# Side-chain preferences at an antibody interface with a KTSC domain protein

The target is a KTSC domain-containing protein from Paenibacillus, with the sequence: MKSNVLFIASKQIQYVHYDESNLKLVVHYADGKQDAFSSISSSWFEQLMHSDNQYDDVMKLSEGLLNGSLKKRHEHV

The starting binder is an antibody Fv: VH: EVQLVQSGAEVKKPGESLKISCKGSGYSFASYFVGWVRQMPGKGLEWMGIIDPSEGLIRYSPSFQGQVTISADKSITTAYLQWSSLKASDTAMYYCARLAKVRLSFSFDLWGQGTLVTVSS VL: DIVMTQTPLSSPVTLGQPASISCRSSQSLGGRRRPDALSWLQQRPGQPPRLLIYEASKRFSGVPDRFSGSGAGTDFTLKISRVEAEDVGVYYCMQTLLTPLTFGGGTKVEIK

Structure prediction before any mutation:
Amino acid sequence: MKSNVLFIASKQIQYVHYDESNLKLVVHYADGKQDAFSSISSSWFEQLMHSDNQYDDVMKLSEGLLNGSLKKRHEHV
Amino acid sequence: EVQLVQSGAEVKKPGESLKISCKGSGYSFASYFVGWVRQMPGKGLEWMGIIDPSEGLIRYSPSFQGQVTISADKSITTAYLQWSSLKASDTAMYYCARLAKVRLSFSFDLWGQGTLVTVSS
Amino acid sequence: DIVMTQTPLSSPVTLGQPASISCRSSQSLGGRRRPDALSWLQQRPGQPPRLLIYEASKRFSGVPDRFSGSGAGTDFTLKISRVEAEDVGVYYCMQTLLTPLTFGGGTKVEIK
Repeated sequence: MKSNVLFIASKQIQYVHYDESNLKLVVHYADGKQDAFSSISSSWFEQLMHSDNQYDDVMKLSEGLLNGSLKKRHEHV
Repeated sequence: EVQLVQSGAEVKKPGESLKISCKGSGYSFASYFVGWVRQMPGKGLEWMGIIDPSEGLIRYSPSFQGQVTISADKSITTAYLQWSSLKASDTAMYYCARLAKVRLSFSFDLWGQGTLVTVSS
Repeated sequence: DIVMTQTPLSSPVTLGQPASISCRSSQSLGGRRRPDALSWLQQRPGQPPRLLIYEASKRFSGVPDRFSGSGAGTDFTLKISRVEAEDVGVYYCMQTLLTPLTFGGGTKVEIK
């Protein structure tokens, strides 16, 4: 798949935008902040779509940053 | 009063351009997506696309990608749907609707009255 | 894309009798800890759509309690316990989980 918005059932995360072509995920938080993650596989995104705890799965990406995953935080006003 | 008010009916010829509007009032415009929905005469509802006015994110249905332009101007709480060159097959009713970002599990809880677009030679 | 399939296409009912409309999605719209991203809309003749049910089973403000939604995952139902004349129109299910957002084909409820 090309690029999709997945609406997250969470008070902290509004939606995620996945760009399969660039393997890029952007997380849009309720406070207007955004996190960008690179090298996110399409299989990971597929698992997220079916996950019972999407918030926790997204938060694990933030923990993965501490273990060497690429992450770029952008604040959106 | 919370409402979405759309621009009036349009009668156009093939090849003409058109921009129709959807003005939101009585609520925090940037707190909702705005979606556009087509209904061809006697047919069902078709989602055309959605815009997040606070961030400018736009997603189109594959059927409408490259066929229309969705935009918004949050300073006047207005979303737009626009064609550069209308076809007779664009004859339809067009609705705007807002989609809550958080509180209603992303449901379209408010709809505009519709804009009838008639394209005929 | 998530395909939404509604049945029946047409539901003629006698006034005061129940109506039941089915909607199935090609993918699960929710989970044990995730509310189903499924809405039901009503479109009366000559009017814009209006929201009846969200999260599969929650009635929107101002919607009469004769309307109820049920189901989860991929299989959903809208019921009208006692059809009134004002309930004539077309009913749509819609998923709001993943773009592109998609509607069911619609079910026309009419009085016979």

The site centers on the target strands carrying V5, F7 and Y15. VL CDR3 forms backbone hydrogen bonds with target V5 and F7, while side chains from both antibody chains surround the F7 ring. VH CDR2 covers target Y15, H17 and H28, and VL CDR1 lies by target A9, D52 and Q54.

All structures and effects on binding described here are predicted by computation, and none has been measured experimentally. Binder residues are marked VH or VL and numbered sequentially along each chain. Each mutant is made from, and compared with, the parent sequence, meaning the best design up to that point.

## The CDR3 loops and their flanks

Substituting P to H at VL position 100 gives a mutant that ranks far lower than the parent sequence. This CDR3 proline only grazes target N4, and the histidine mutant cannot be placed reliably on the target. So slight a contact does not explain the penalty, although proline may shape the loop that pairs with the target strand.

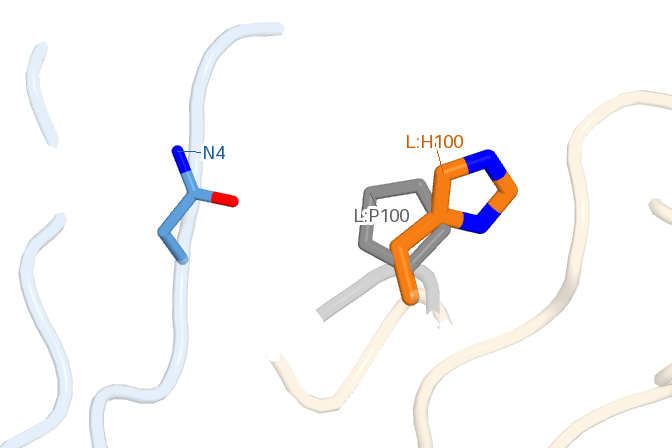
P to H at VL position 100 beside target N4, with the old side chain in gray, the new one in orange and the target in blue. These views use one predicted model apiece and draw its polar contacts as dashes; the description keeps to bonds found in a majority of the models.

The combination of K to N at VH position 101 and R to N at VL position 34 is disfavored by the calculation. In the parent sequence, the lysine rests against target Q14 and the arginine against target A9 and Q54. The mutant has no dependable binding geometry. Asparagine lacks both the reach and the charge of these residues, and either substitution could be responsible.

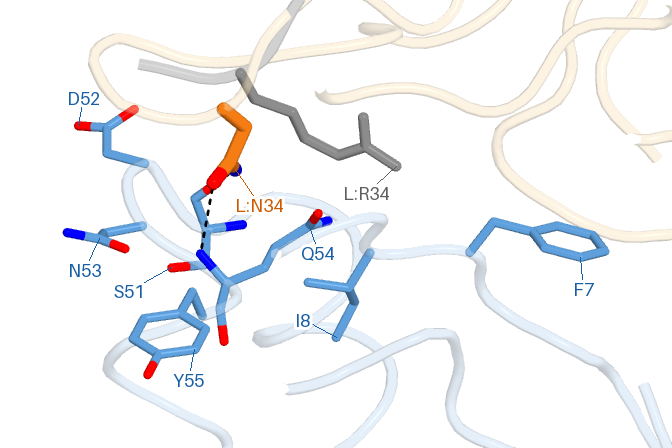
R to N at VL position 34, with target F7, I8, D52 and Q54 among the surrounding residues.

A mutant with E to L at VH position 55 and L to Y at VH position 57 is inferior by the score. The CDR2 glutamate hydrogen-bonds to target Y15, H28 and Q34, which its replacement hardly reaches. At VH 57, tyrosine packs against target H28 and gives up the leucine's contacts with Y15 and H17. Polar contacts and packing change together, so the cost cannot be assigned to either.

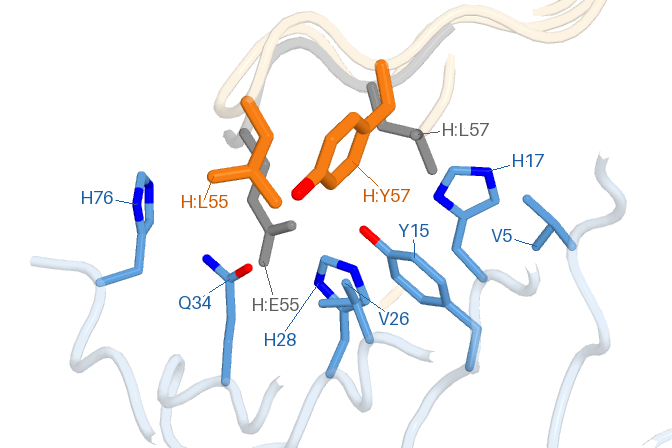
E to L at VH position 55 and L to Y at VH position 57, near target Y15, H17, H28 and Q34.

With L to I at VH position 99 and L to W at VL position 98, the design ranks far lower. The VH leucine ordinarily contacts target F7, and the VL leucine sits among target N4, L6 and M49. No trustworthy complex is obtained for the mutant. The indole may be too bulky for its site, or isoleucine's branching may fit poorly beside target F7.

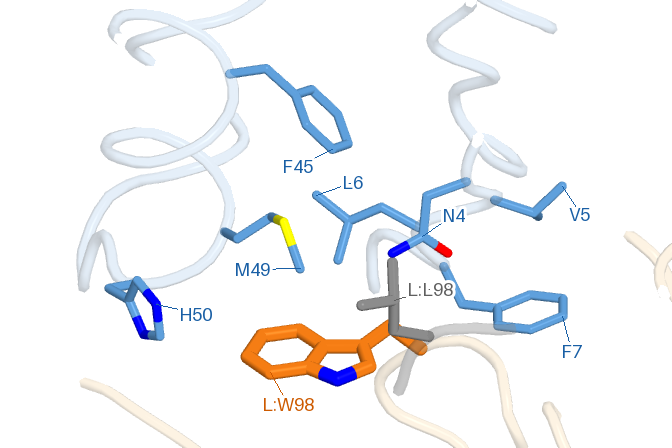
L to W at VL position 98, shown with target N4, L6, F45 and M49.

Changing L to T at VL position 101 is disfavored by the calculation. Leucine lies against target F7, whereas threonine scarcely meets it. VH F106 gains contact with target I8, but this apparently does not make up for a shorter, more polar side chain beside the aromatic ring.

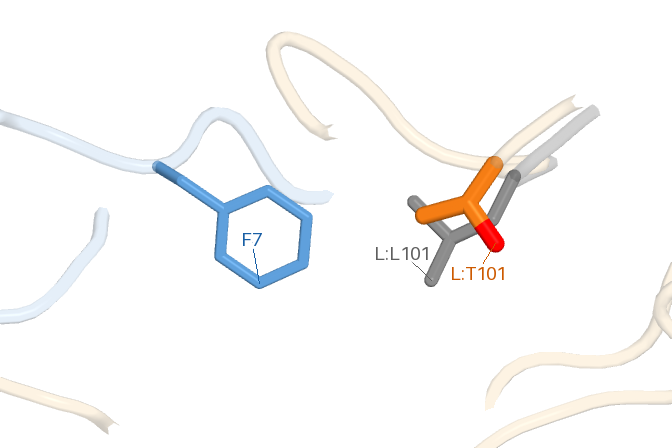
L to T at VL position 101, next to target F7.

The substitution of L to I at VL position 98 ranks higher and is carried into the parent sequence. Isoleucine keeps the contacts with target N4, L6 and M49 and adds the helix residue F45. Because the two side chains are isomers, the gain probably reflects a better match of shape between the target's strand and helix.

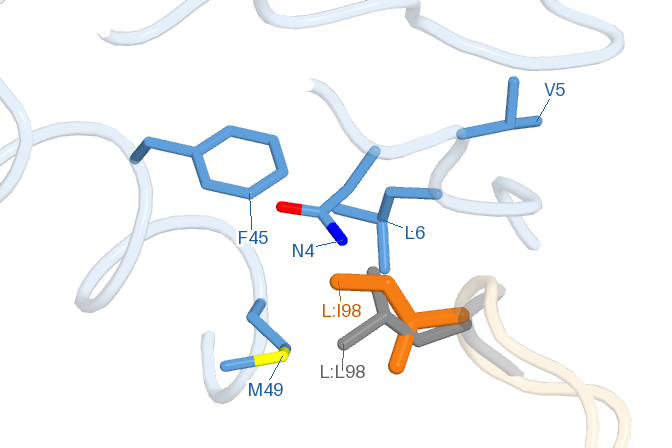
L to I at VL position 98, among target N4, V5, L6, F45 and M49.

Pairing K to D at VH position 101 with L to E at VL position 97 is strongly disfavored. In the parent sequence, the lysine contacts target Q14, while the leucine covers target L6 and forms a main-chain hydrogen bond with F7. The mutant's position on the target is uncertain. Placing a carboxylate against a nonpolar surface is plausibly costly, but the charge reversal in VH may also contribute.

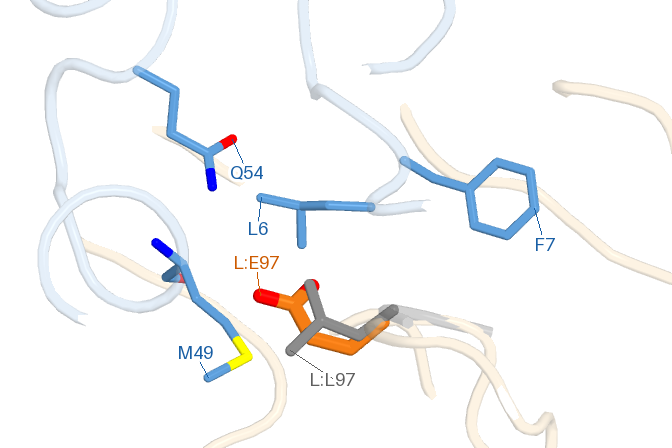
L to E at VL position 97, overlaid on the pose of the parent sequence, with target L6, F7, M49 and Q54.

## The strand face and the neighboring helix

Replacing F with Y at VH position 33 yields a mutant that is inferior by the score. Either ring at this CDR1 position contacts target F7 and Y15, so the differences lie nearby. Hydrogen bonds from VH D52 to target Y15 and from VH E55 to target Q34 disappear, and VH L57 shifts from target H17 to V5. The added hydroxyl may disturb the seating of the adjacent CDR2.

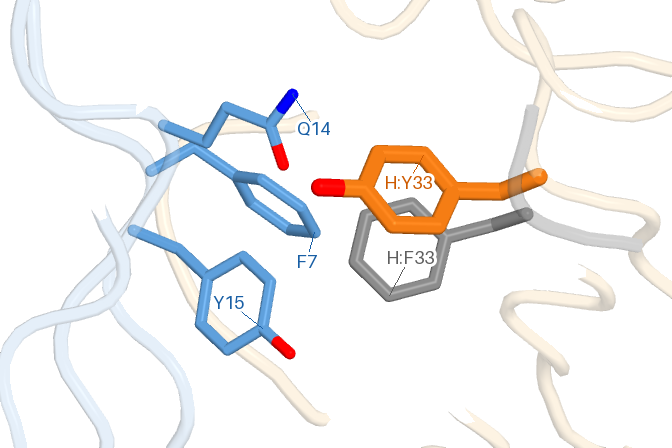
F to Y at VH position 33, with target F7, Q14 and Y15.

Together, E to T at VH position 55 and G to T at VL position 31 are favored by the calculation, and both enter the parent sequence. The VH threonine loses the glutamate's hydrogen bonds to target H28 and Q34 and only skims that surface. Where glycine hardly met target D52, the VL threonine hydrogen-bonds to it and packs against both it and target H50.

Elsewhere in the loop, VL R33 gains contact with target D52, and VL R34 exchanges hydrogen bonds to the backbone of target M49 and S51 for bonding to that of F7. These contacts suggest that the benefit arises in VL CDR1, although neither substitution is tested alone.

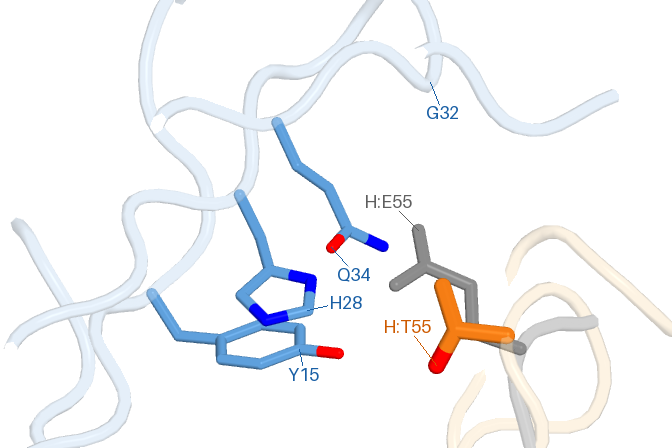
E to T at VH position 55, facing target Y15, H28, G32 and Q34.

The mutant carrying I to E at VL position 98 is far inferior by the score. Isoleucine fits among target N4, L6, F45 and M49, while glutamate leaves no reliably modelled complex. This largely hydrophobic patch probably cannot repay the cost of stripping water from a charged group.

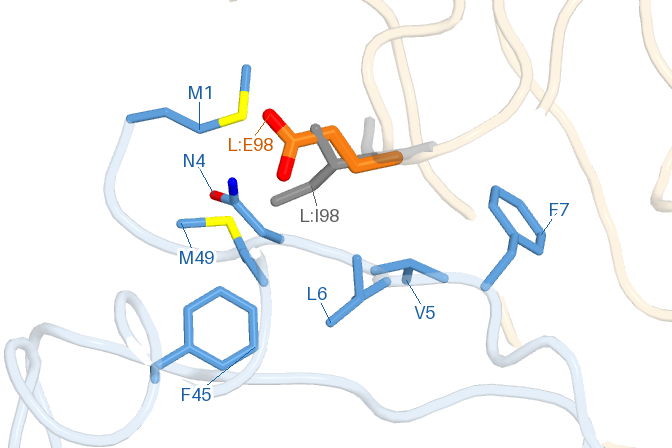
I to E at VL position 98, in the vicinity of target N4, L6, F45 and M49.

An I to Y substitution at VH position 50 ranks lower. Tyrosine packs against target F7, which this CDR2 isoleucine only brushes in the parent sequence. However, VH L57 loses target H17, and the backbone of VL R32 loses its hydrogen bond to target D52. The larger ring may gain its local contact at the expense of the overall fit.

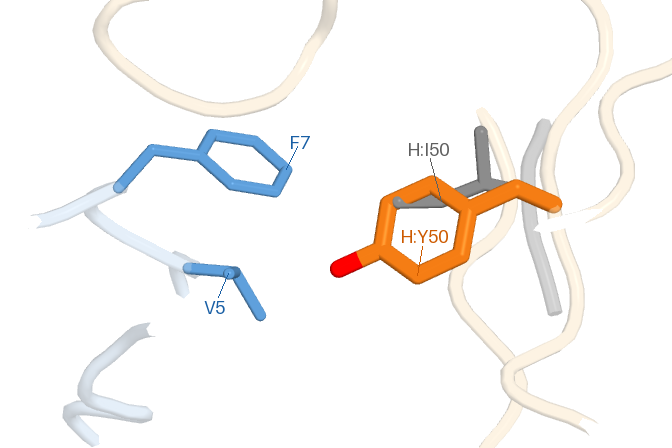
I to Y at VH position 50, alongside target V5 and F7.

Changing T to I at VH position 55 leaves the ranking essentially unchanged, and threonine is retained. Marginal contacts with target Y15, H28 and Q34 give way to packing against target H76. That loop residue near the chain's end appears to offer little advantage.

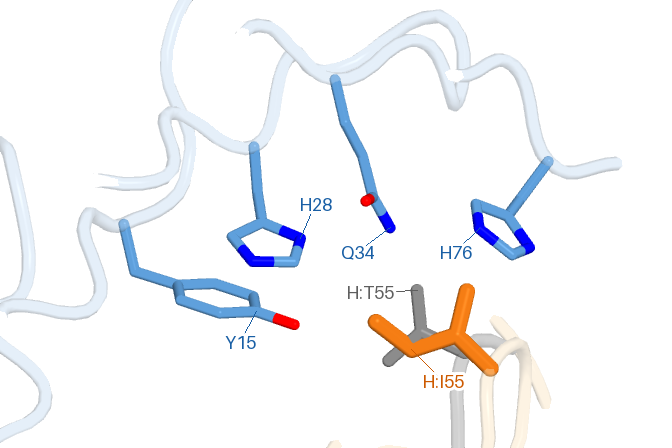
T to I at VH position 55, with target Y15, H28, Q34 and H76.

With F to W at VH position 33, the mutant is superior by the score and becomes the parent sequence. Tryptophan preserves the contacts with target F7 and Y15 and extends to V5. VH K101 stops packing against target Q14 and gains hydrogen bonds to the backbone of target I8, S10 and I13. Meanwhile, VH F106 loses target I8, and the VL R32 backbone loses its bond to target D52.

The broader indole probably covers this strand face more fully, and the lysine's amino group is well suited to backbone carbonyls. Since tyrosine ranks lower at the same position, ring shape and the placement of polar atoms seem to matter more than size alone.

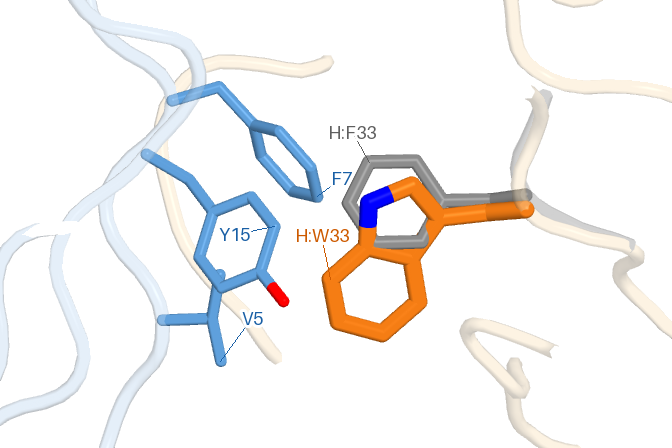
F to W at VH position 33, against target V5, F7 and Y15.

Combining F to I at VH position 106 with L to F at VL position 101 produces a much lower ranking. Both positions still contact target F7, but VH 106 no longer reaches target Q14, and VH K101 loses a hydrogen bond to that glutamine. Moving the aromatic ring from one chain to the other keeps the region hydrophobic, which suggests that its exact shape matters. The share due to each substitution is unknown.

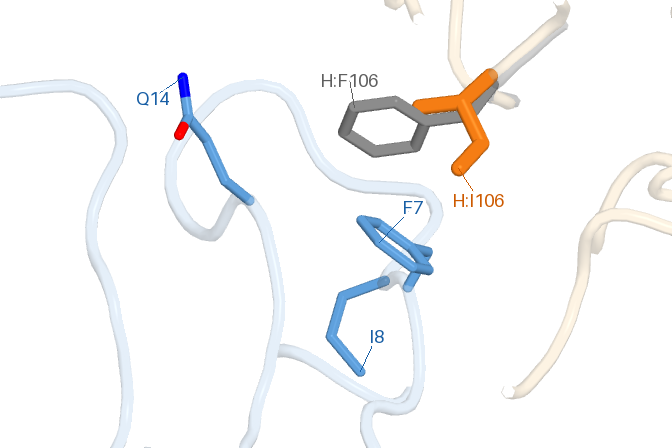
F to I at VH position 106, near target F7, I8 and Q14.

## The rim of the interface

The substitution of S to D at VH position 54 ranks about level with the parent sequence and is not kept. Serine makes only glancing contact with target H76, and aspartate has no persistent partner, consistent with a position facing solvent.

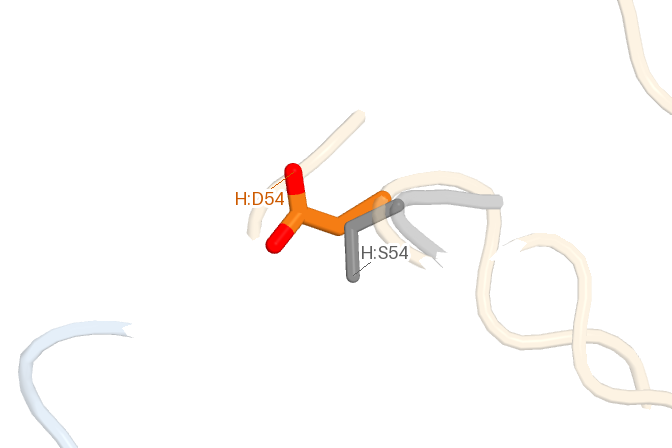
S to D at VH position 54, with no target residue near enough to be drawn.

For S to E at VH position 54, the calculation shows no clear preference, so serine stays. The longer acid also gives up the faint contact with target H76 without finding a stable replacement. Negative charge seems to be tolerated here but unrewarded.

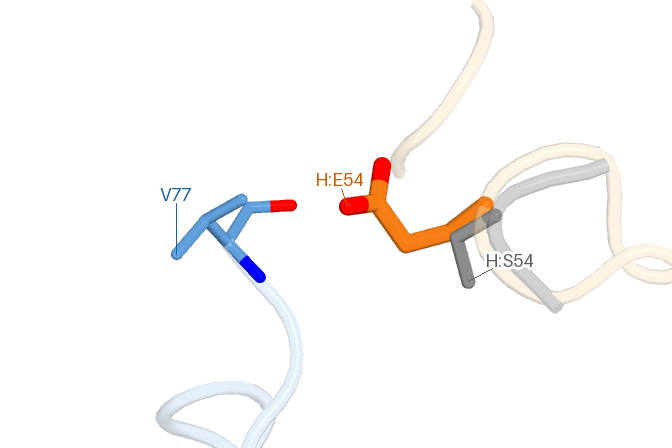
S to E at VH position 54, shown with target V77.

A mutant with Q to S at VL position 27 is roughly equivalent by the score, and the parent sequence stands. The CDR1 glutamine lies just within reach of target M49 and H50, and serine makes no lasting contact. Those peripheral interactions apparently contribute little.

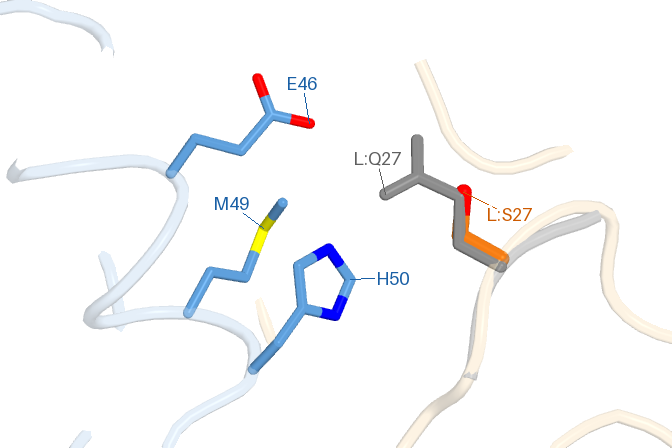
Q to S at VL position 27, near target E46, M49 and H50.

## The interface as a whole

The best design carries F to W at VH position 33, E to T at VH position 55, G to T at VL position 31 and L to I at VL position 98. It ranks far higher than the start, and its interface is predicted with confidence.

Its sequence is: VH: EVQLVQSGAEVKKPGESLKISCKGSGYSFASYWVGWVRQMPGKGLEWMGIIDPSTGLIRYSPSFQGQVTISADKSITTAYLQWSSLKASDTAMYYCARLAKVRLSFSFDLWGQGTLVTVSS VL: DIVMTQTPLSSPVTLGQPASISCRSSQSLGTRRRPDALSWLQQRPGQPPRLLIYEASKRFSGVPDRFSGSGAGTDFTLKISRVEAEDVGVYYCMQTLITPLTFGGGTKVEIK

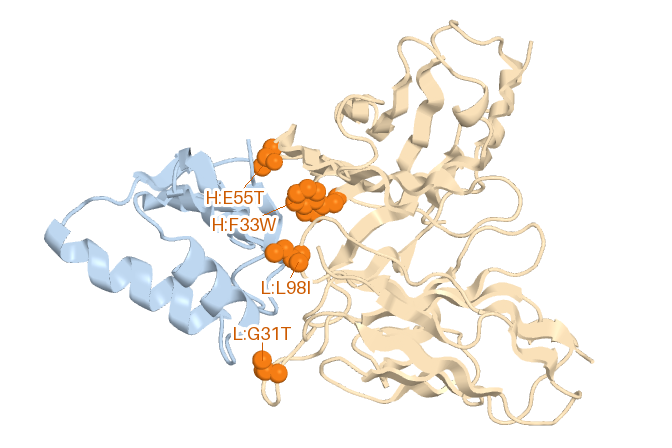
The whole final complex, with the target in pale blue, the binder in pale orange and side chains that differ from the start as orange spheres.

The predictions favor a closely fitted hydrophobic enclosure for target F7, with tryptophan at VH 33, phenylalanine at VH 106 and the aliphatic side chains of VH I50, VH L99 and VL L101. Beside it, VL L97 and VL T99 pair with the target backbone, proline is preferred to histidine at VL 100, and isoleucine at VL 98 best suits the patch formed by target L6, F45 and M49.

Around this core, the favored design uses long basic side chains at VH 101 and VL 34 to reach the target backbone, and a small hydroxyl-bearing residue at VL 31 to meet target D52. VH D52 and VH L57 supply hydrogen bonding and packing at target Y15. VH 54, VH 55 and VL 27 appear more permissive.

The calculations argue against an acid at VL 98, a small polar residue at VL 101 and tyrosine at VH 33 or VH 50. With less certainty about the individual positions, the paired substitutions also argue against shortening the basic residues, placing charge at VL 97, adding bulk at VL 98 or VH 57, and exchanging aromatic and aliphatic side chains around target F7.